A protein surface that mixes acids, bases and exposed hydrophobic groups is awkward to bind. A partner must cover the oily patches while compensating each polar group for the water it loses, and any flexible loop costs entropy to hold still. The site here, on the glutaredoxin-like protein C5orf63 homolog from Nematocera, posed that problem for a nanobody. All structures and outcomes were computed, and none was measured by experiment.

Target sequence: MRRVFPWSCRRHSHRGKPTVTLFSTEACTLCHDVVQELQPFQERIELEVVDIGRKENVRFLRLYRYDIPVIFLNGEFISEHRLNLQLFRRKLEEFELYE

Starting nanobody: QVQLVESGGGLVQAGDSLRLACAASGITEDIGAMGWFRQAPGKEREYIARINLPSGNAYYADSVKGRYTISRDNAKNTAYLQMNSLKPEDTANYYCAARVGFGRATSESDYDYWGQGTQVTVSS

This is the structural model for those sequences.
């Protein structure tokens, strides 16, 4: 089932590095694994870790609590539970070609 | 409609600190980031900082990195810009901006709503 990005995506930004959004909690070991797998890309992305355990993020807890880590690239769903590295690389390369 | 009001500008001496605030009201859309720009006399408006609201991550232009800190108070819908070690070249009109939705936002065209500006003047 495809995940829908929880923010309005009125307009895609194609300038500069794309944003990777990772929905996570502090205690999530699978989420920590995703952060490590993303380290080789740190100069090519802006990594945005959203801690769904925080009070201000409770709306995301309802959406993702059983599925974290949940990963989006520029608002496009990549994967949940683990990083789909093959899809991630392909989507990142596609974005970089159209810059 | 979203409205942004800057405050905290003024005249200070080189080496001083100053804190700007940007209060947002009329929030009818998903604001994903708040940012600060500045415009010195005779120059184009320059991106200086932003904070992404979902993550709380802050980003800075090289010209202010290490001297400025952006933060937020979500309960008040307010972003703050703490400016330390001010120099005469920091003299400018400072603008707050807000971006609807998702994405990297380092250009004027990436922001949807703008404040009227607050003047910061740094004397030597």

Residues are numbered sequentially along each chain, without an antibody numbering scheme. The starting design had no reliable pose on the target, so its contacts could not be assigned.

## Round 1: position 102

Aspartate went in place of Phe102 in the binder's CDR3, exchanging an aromatic ring for a small acid. Predicted binding was impaired. The variant had no dependable pose either, so the loss could not be traced to a contact, and phenylalanine stayed.

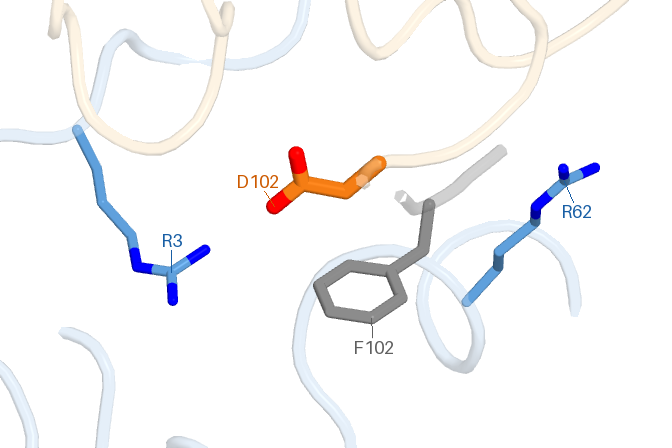
Aspartate (orange) in place of Phe102 (gray), with target Arg3 and Arg62 (blue) and the old binder overlaid on the new pose. The close-ups each come from a single predicted structure, whose polar contacts are dashed; the text counts only contacts that most of the models share.

## Round 2: positions 52 and 107

The binder received serine in place of Asn52 in CDR2 and arginine in place of Ser107 in CDR3. This variant was predicted to associate less readily than the starting design. Its placement was uncertain, and the two effects could not be separated.

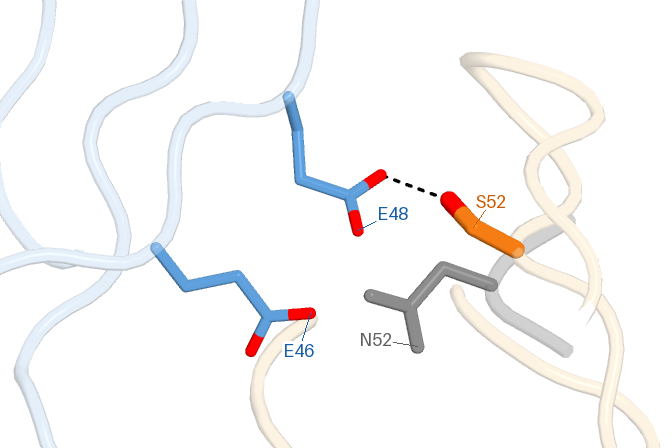
Serine in place of Asn52, with target Glu46 and Glu48.

## Round 3: position 50

Serine in place of Arg50 removed a long, positive side chain from CDR2. The prediction flagged a possible loss of affinity. No trustworthy pose was available to explain it, and arginine was retained.

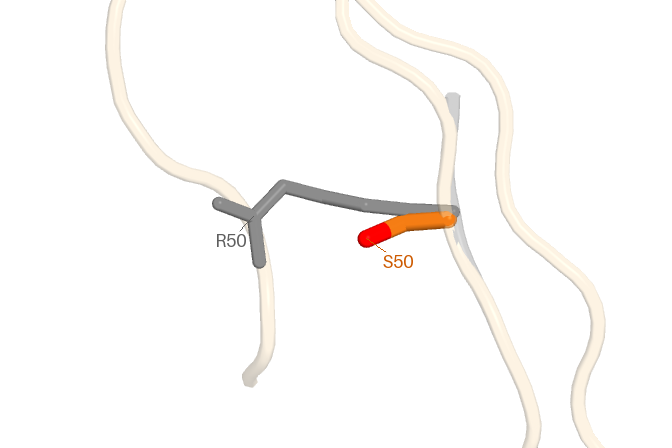
Serine in place of Arg50, with the old binder overlaid on the new pose and no target residue close enough to draw.

## Round 4: position 52

Arginine in place of Asn52 added length and positive charge to CDR2. Modelled binding was weakened. Asparagine was thus preferred over arginine here, although the unresolved interface did not show why.

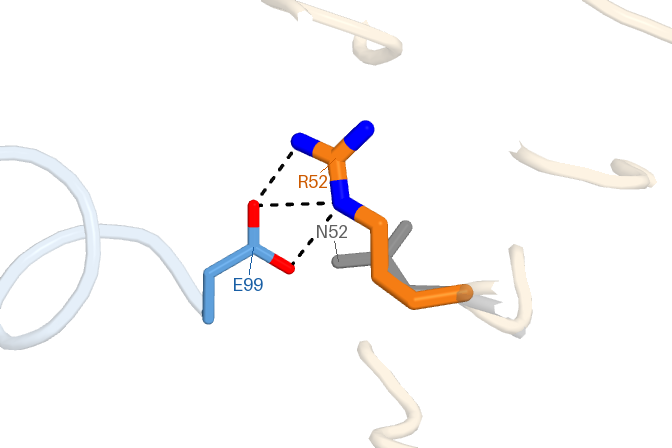
Arginine in place of Asn52, with target Glu99 and the old binder overlaid on the new pose.

## Round 5: positions 30 and 104

Asparagine in place of Asp30 in CDR1 and tyrosine in place of Arg104 in CDR3 removed one charge of each sign. The variant was expected to bind less readily than the starting design. It found no convincing pose, and both changes were dropped.

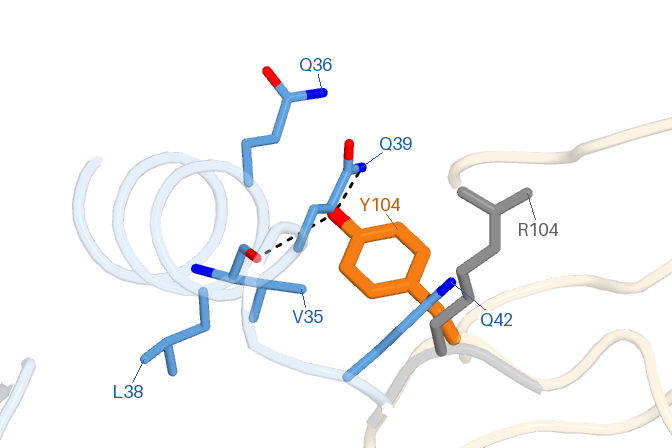
Tyrosine in place of Arg104, with target Val35, Gln36, Leu38, Gln39 and Gln42 and the old binder overlaid on the new pose.

## Round 6: positions 55 and 101

Tyrosine in place of Ser55 in CDR2 and asparagine in place of Gly101 in CDR3 enlarged two small residues. The calculation pointed to a possible drop in affinity. With the pose still uncertain, the cause remained open.

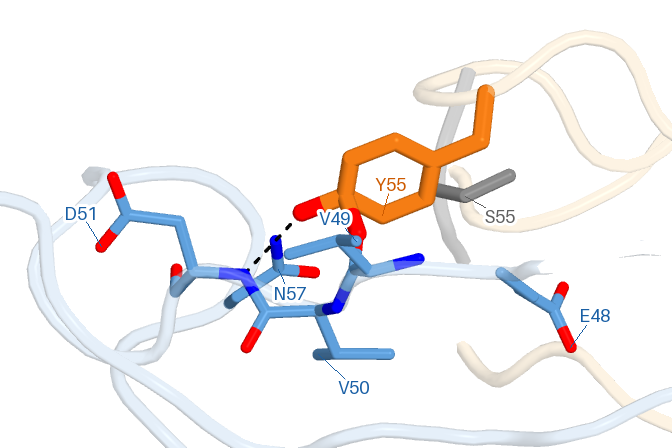
Tyrosine in place of Ser55, with target Glu48, Val49, Val50, Asp51 and Asn57.

## Round 7: positions 103 and 104

Tyrosines went in place of both Gly103 and Arg104 in CDR3. Predicted binding was impaired. Tyrosine is common at antibody interfaces, but these two extra rings produced no well-defined complex.

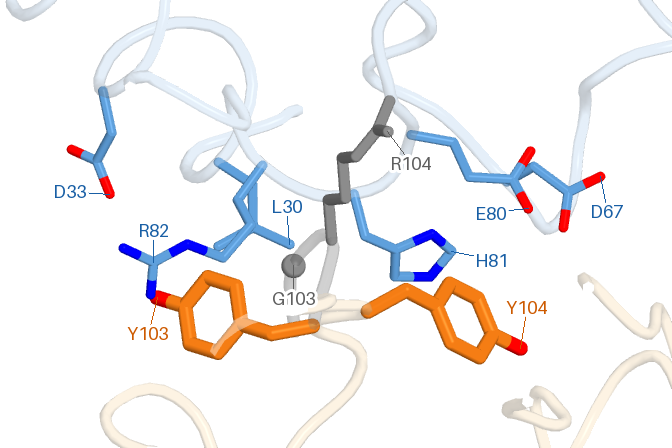
Tyrosines in place of Gly103 and Arg104, with target Leu30, Asp33, Asp67, Glu80, His81 and Arg82 and the old binder overlaid on the new pose.

## Round 8: position 109

Isoleucine in place of Ser109 put a branched hydrocarbon where CDR3 had carried a hydroxyl. The variant was modelled as associating less readily, with no reliable contacts to interpret. The starting sequence remained the best design so far.

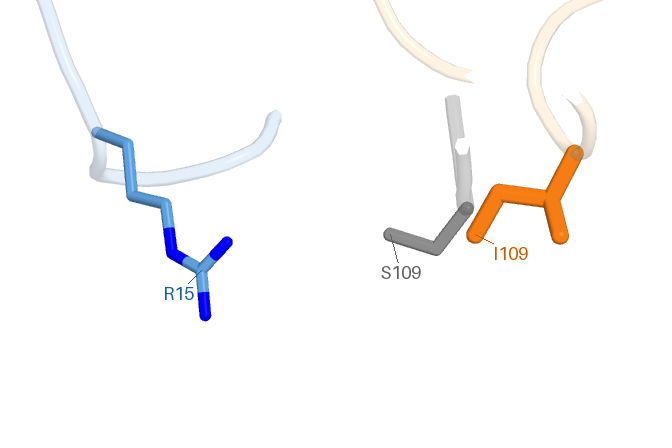
Isoleucine in place of Ser109, with target Arg15.

## Round 9: positions 52 and 103

Leucine in place of Asn52 in CDR2 was paired with arginine in place of Gly103 in CDR3. The pair was flagged for a predicted loss of affinity and left the pose unresolved. All three replacements of Asn52 had accompanied losses, though only arginine had been tested alone.

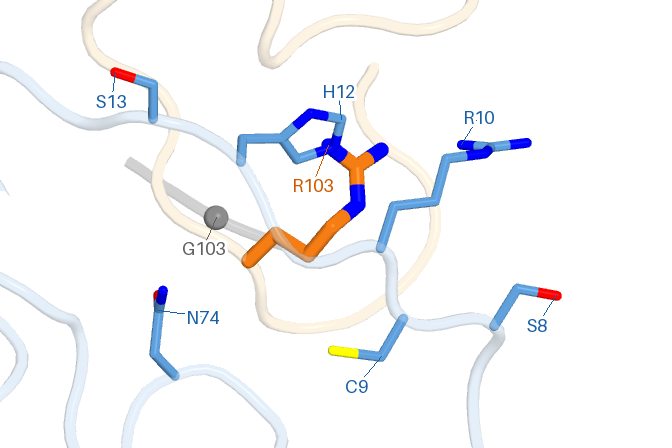
Arginine in place of Gly103, with target Ser8, Cys9, Arg10, His12, Ser13 and Asn74.

## Round 10: position 106

Valine in place of Thr106 in CDR3 swapped a hydroxyl for a methyl group while keeping the branched shape. Predicted binding improved, and this became the best design so far.

The complex now had a credible pose, yet Val106 made no consistent contact with the target. It may have influenced how CDR3 folded, but the contacts did not explain the gain.

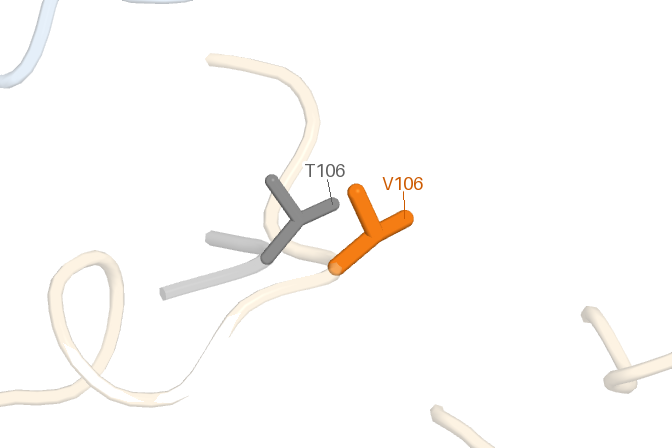
Valine in place of Thr106, with no target residue close enough to draw.

## Round 11: positions 54 and 99

Glycine went in place of Pro54 in CDR2, and glutamine in place of Arg99 in CDR3. The proline had rested against target Trp7, while the arginine had only grazed target Ser13. The variant was predicted to associate far less readily than the best design so far.

The pose became uncertain again. Glycine plausibly cost both ring packing and loop rigidity, though the glutamine could also have contributed.

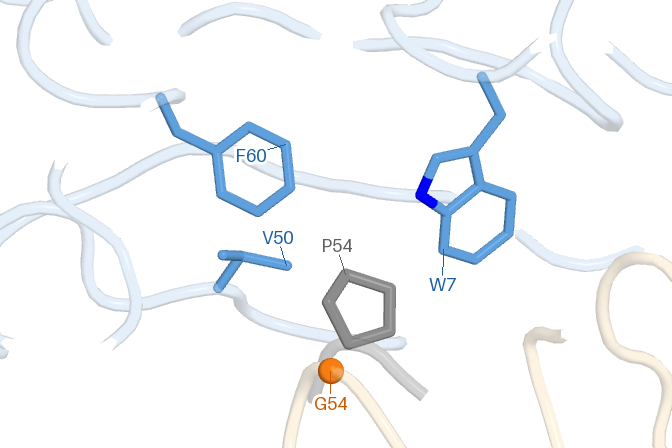
Glycine in place of Pro54, with target Trp7, Val50 and Phe60 and the variant overlaid on the earlier pose.

## Round 12: positions 30 and 54

The changes were glutamine in place of Asp30 in CDR1 and valine in place of Pro54 in CDR2. Both old residues had lain against target Trp7, and the aspartate also met target Ser8. The prediction flagged a large loss of affinity.

No dependable pose survived. Two different replacements of Pro54 had now accompanied large losses, suggesting that its constrained ring mattered, although neither was tested alone.

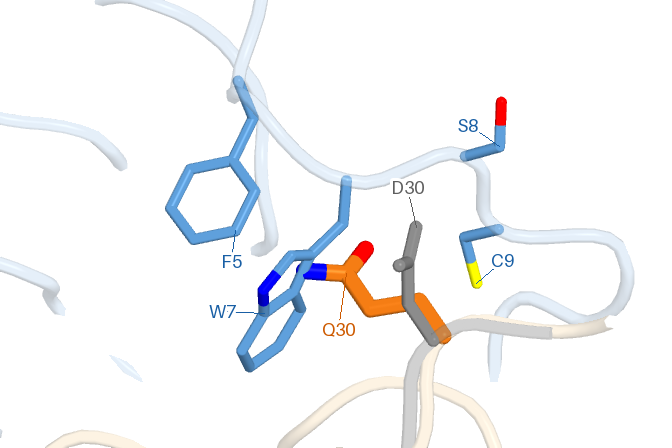
Glutamine in place of Asp30, with target Phe5, Trp7, Ser8 and Cys9 and the variant overlaid on the earlier pose.

## Round 13: positions 29 and 107

Aspartate in place of Glu29 in CDR1 came with arginine in place of Ser107 in CDR3. Neither old residue had touched the target consistently. Computed binding improved, and both changes were carried forward with Val106.

The backbone of Asp29 hydrogen-bonded to target Trp7, and neighbouring Asp30 gained a salt bridge to target Arg10. Arg107 had no steady partner. The shorter acid may have let CDR1 settle more favorably, but its share of the gain was not isolated.

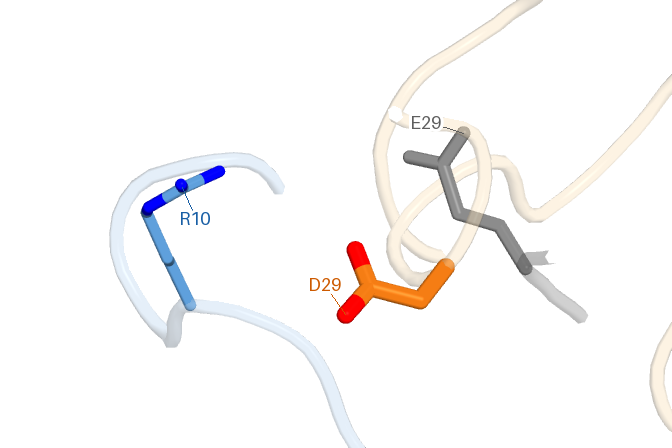
Aspartate in place of Glu29, with target Arg10.

## Round 14: positions 102 and 104

CDR3 received proline in place of Phe102 and alanine in place of Arg104. The phenylalanine had nestled among target Phe5, Trp7, His14, Thr19, Asn74 and Gly75, its backbone hydrogen-bonding to target His14 and Arg15. The arginine had formed a salt bridge with target Glu46 and a backbone hydrogen bond with target Lys17, whose positive charge lay close to its own. The variant was expected to associate far less readily.

It had no reliable pose and was discarded. Proline lacks both an aromatic ring and a backbone NH, so it may have dismantled an anchor, though the arginine's contacts were removed at the same time.

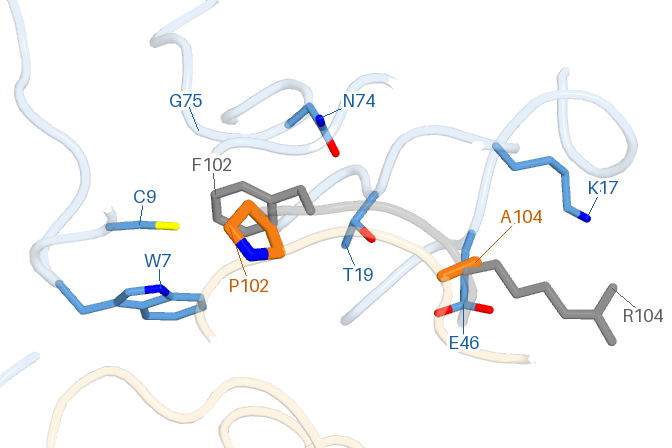
Proline in place of Phe102 and alanine in place of Arg104, with target Trp7, Cys9, Lys17, Thr19, Glu46, Asn74 and Gly75.

## Round 15: positions 32 and 104

Phenylalanine in place of Gly32 in CDR1 was combined with alanine in place of Arg104. The glycine had merely brushed target Trp7, and the arginine had engaged target Lys17 and Glu46. The prediction flagged a possible gain in affinity, and both changes were kept.

The pose shifted. Phe32 packed against target Trp7, while Ala104 lay against target Arg15 and shared a backbone hydrogen bond with target Ser13. The backbone of binder Pro54 gained a hydrogen bond to target Asn57, and binder Asn57 gained one to the backbone of target Leu47.

There were costs too. Binder Asp30 lost its salt bridge, Pro54 left target Phe5, Arg99 lost a hydrogen bond to the backbone of target Arg15, and framework Arg72 approached the like charge of target Arg54. Aromatic packing and the new bonds may have outweighed these, though neither change could be credited alone. Since alanine was tolerated here, proline became the likelier cause of the previous round's loss.

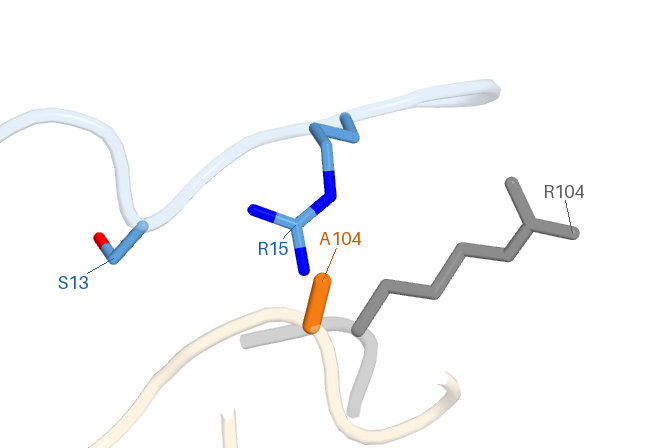
Alanine in place of Arg104, with target Ser13 and Arg15 and the old binder overlaid on the new pose.

## Round 16: positions 32 and 102

Tyrosines went in place of the binder's Phe32 and Phe102. The first had covered target Trp7. The second had sat among target Phe5, Cys9, His14, Thr19 and Asn74, sharing a backbone hydrogen bond with target Ser8. Predicted binding was impaired, so both phenylalanines stayed.

The tyrosines preserved those contacts, and Tyr102 added hydrogen bonds to target Thr19 and Asn74 and, through its backbone, Ser13. Binder Asp30 gained bonds to target Ser8, while Pro54 lost its bond to target Asn57. The added hydrogen bonds perhaps failed to repay the cost of stripping water from the hydroxyls.

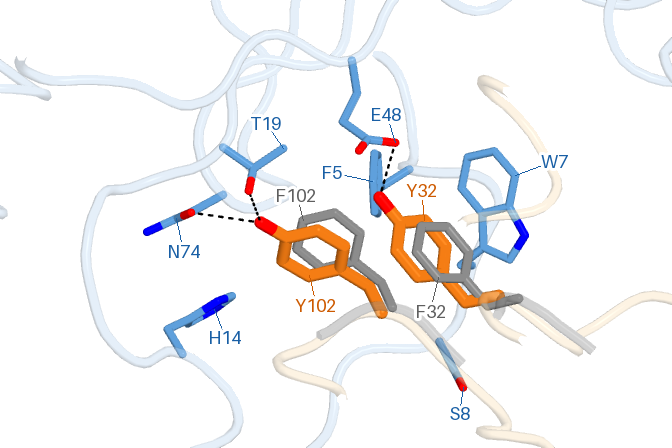
Tyrosines in place of Phe32 and Phe102, with target Phe5, Trp7, Ser8, His14, Thr19, Glu48 and Asn74.

## Round 17: position 102

Tyrosine in place of Phe102 was tried alone, at the ring enclosed by target Phe5, Cys9, His14, Thr19 and Asn74. The variant was predicted to associate far less readily than the best design so far.

Tyr102 kept the backbone bond to target Ser8 and most of the packing, touching target Trp7 instead of Asn74, but its hydroxyl found no hydrogen-bond partner on the target. Binder Arg50 lost its salt bridge to target Glu46, and Ala104 no longer leaned on target Arg15. The hydroxyl probably fitted poorly and disturbed nearby contacts. The milder loss alongside Tyr32 was consistent with partial compensation when that hydroxyl had partners.

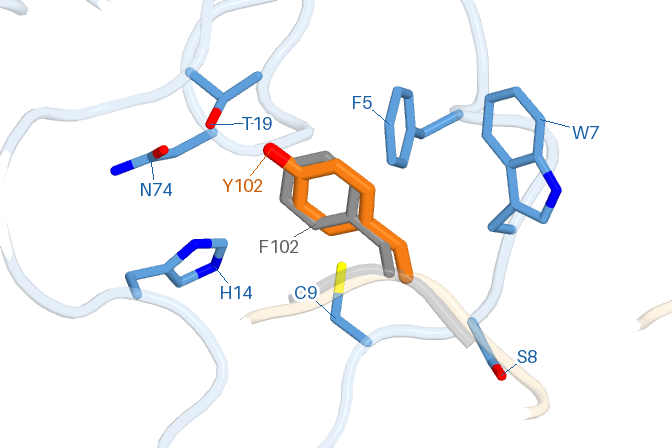
Tyrosine in place of Phe102, with target Phe5, Trp7, Ser8, Cys9, His14, Thr19 and Asn74.

## The resulting design

The best design overall came from round 15 and was predicted to bind far better than the start, with a confidently modelled interface. It carried Asp29, Phe32, Ala104, Val106 and Arg107.

Final nanobody: QVQLVESGGGLVQAGDSLRLACAASGITDDIFAMGWFRQAPGKEREYIARINLPSGNAYYADSVKGRYTISRDNAKNTAYLQMNSLKPEDTANYYCAARVGFGAAVRESDYDYWGQGTQVTVSS

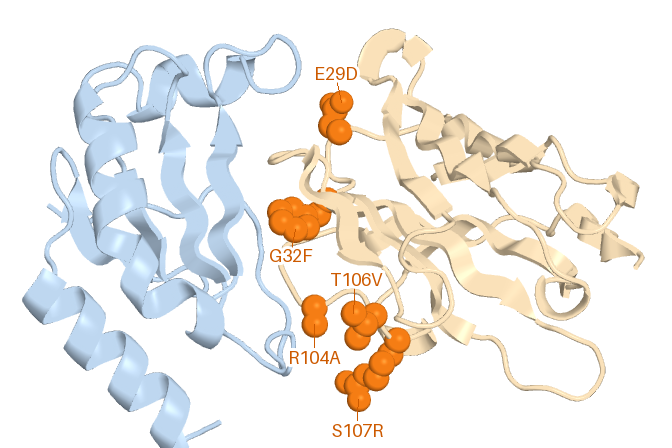
The whole final complex, with the target pale blue, the binder pale orange and the side chains that differ from the start as orange spheres.

## What the predictions favored

The predictions favored nonpolar rings against the target's N-terminal loop. Binder Phe32 and Pro54 both met target Trp7, while Phe102 fitted among target Phe5, Cys9, His14, Thr19 and Asn74. A small alanine sufficed at binder position 104 when paired with Phe32, and valine was preferred over threonine at 106 without steady contact.

Around these rings, the favored design answered the target's acids with hydrogen-bond donors and bases. Binder Asn52, Ser55, Asn57 and Tyr59 all bonded to target Glu48, Arg50 paired with target Glu46, and framework Arg72 and Asn74 engaged target Glu56. Acids met the target's bases, with binder Asp110 and Asp112 bridging to target Arg15 and Arg10, respectively.

The predictions argued against aspartate or tyrosine at binder position 102, serine at 50 and arginine at 52. Less directly, they argued against proline at 102 and against replacing Pro54. They favored keeping the nonpolar rings and their polar surroundings intact over adding hydroxyls to those rings, even where the hydroxyls brought extra hydrogen bonds.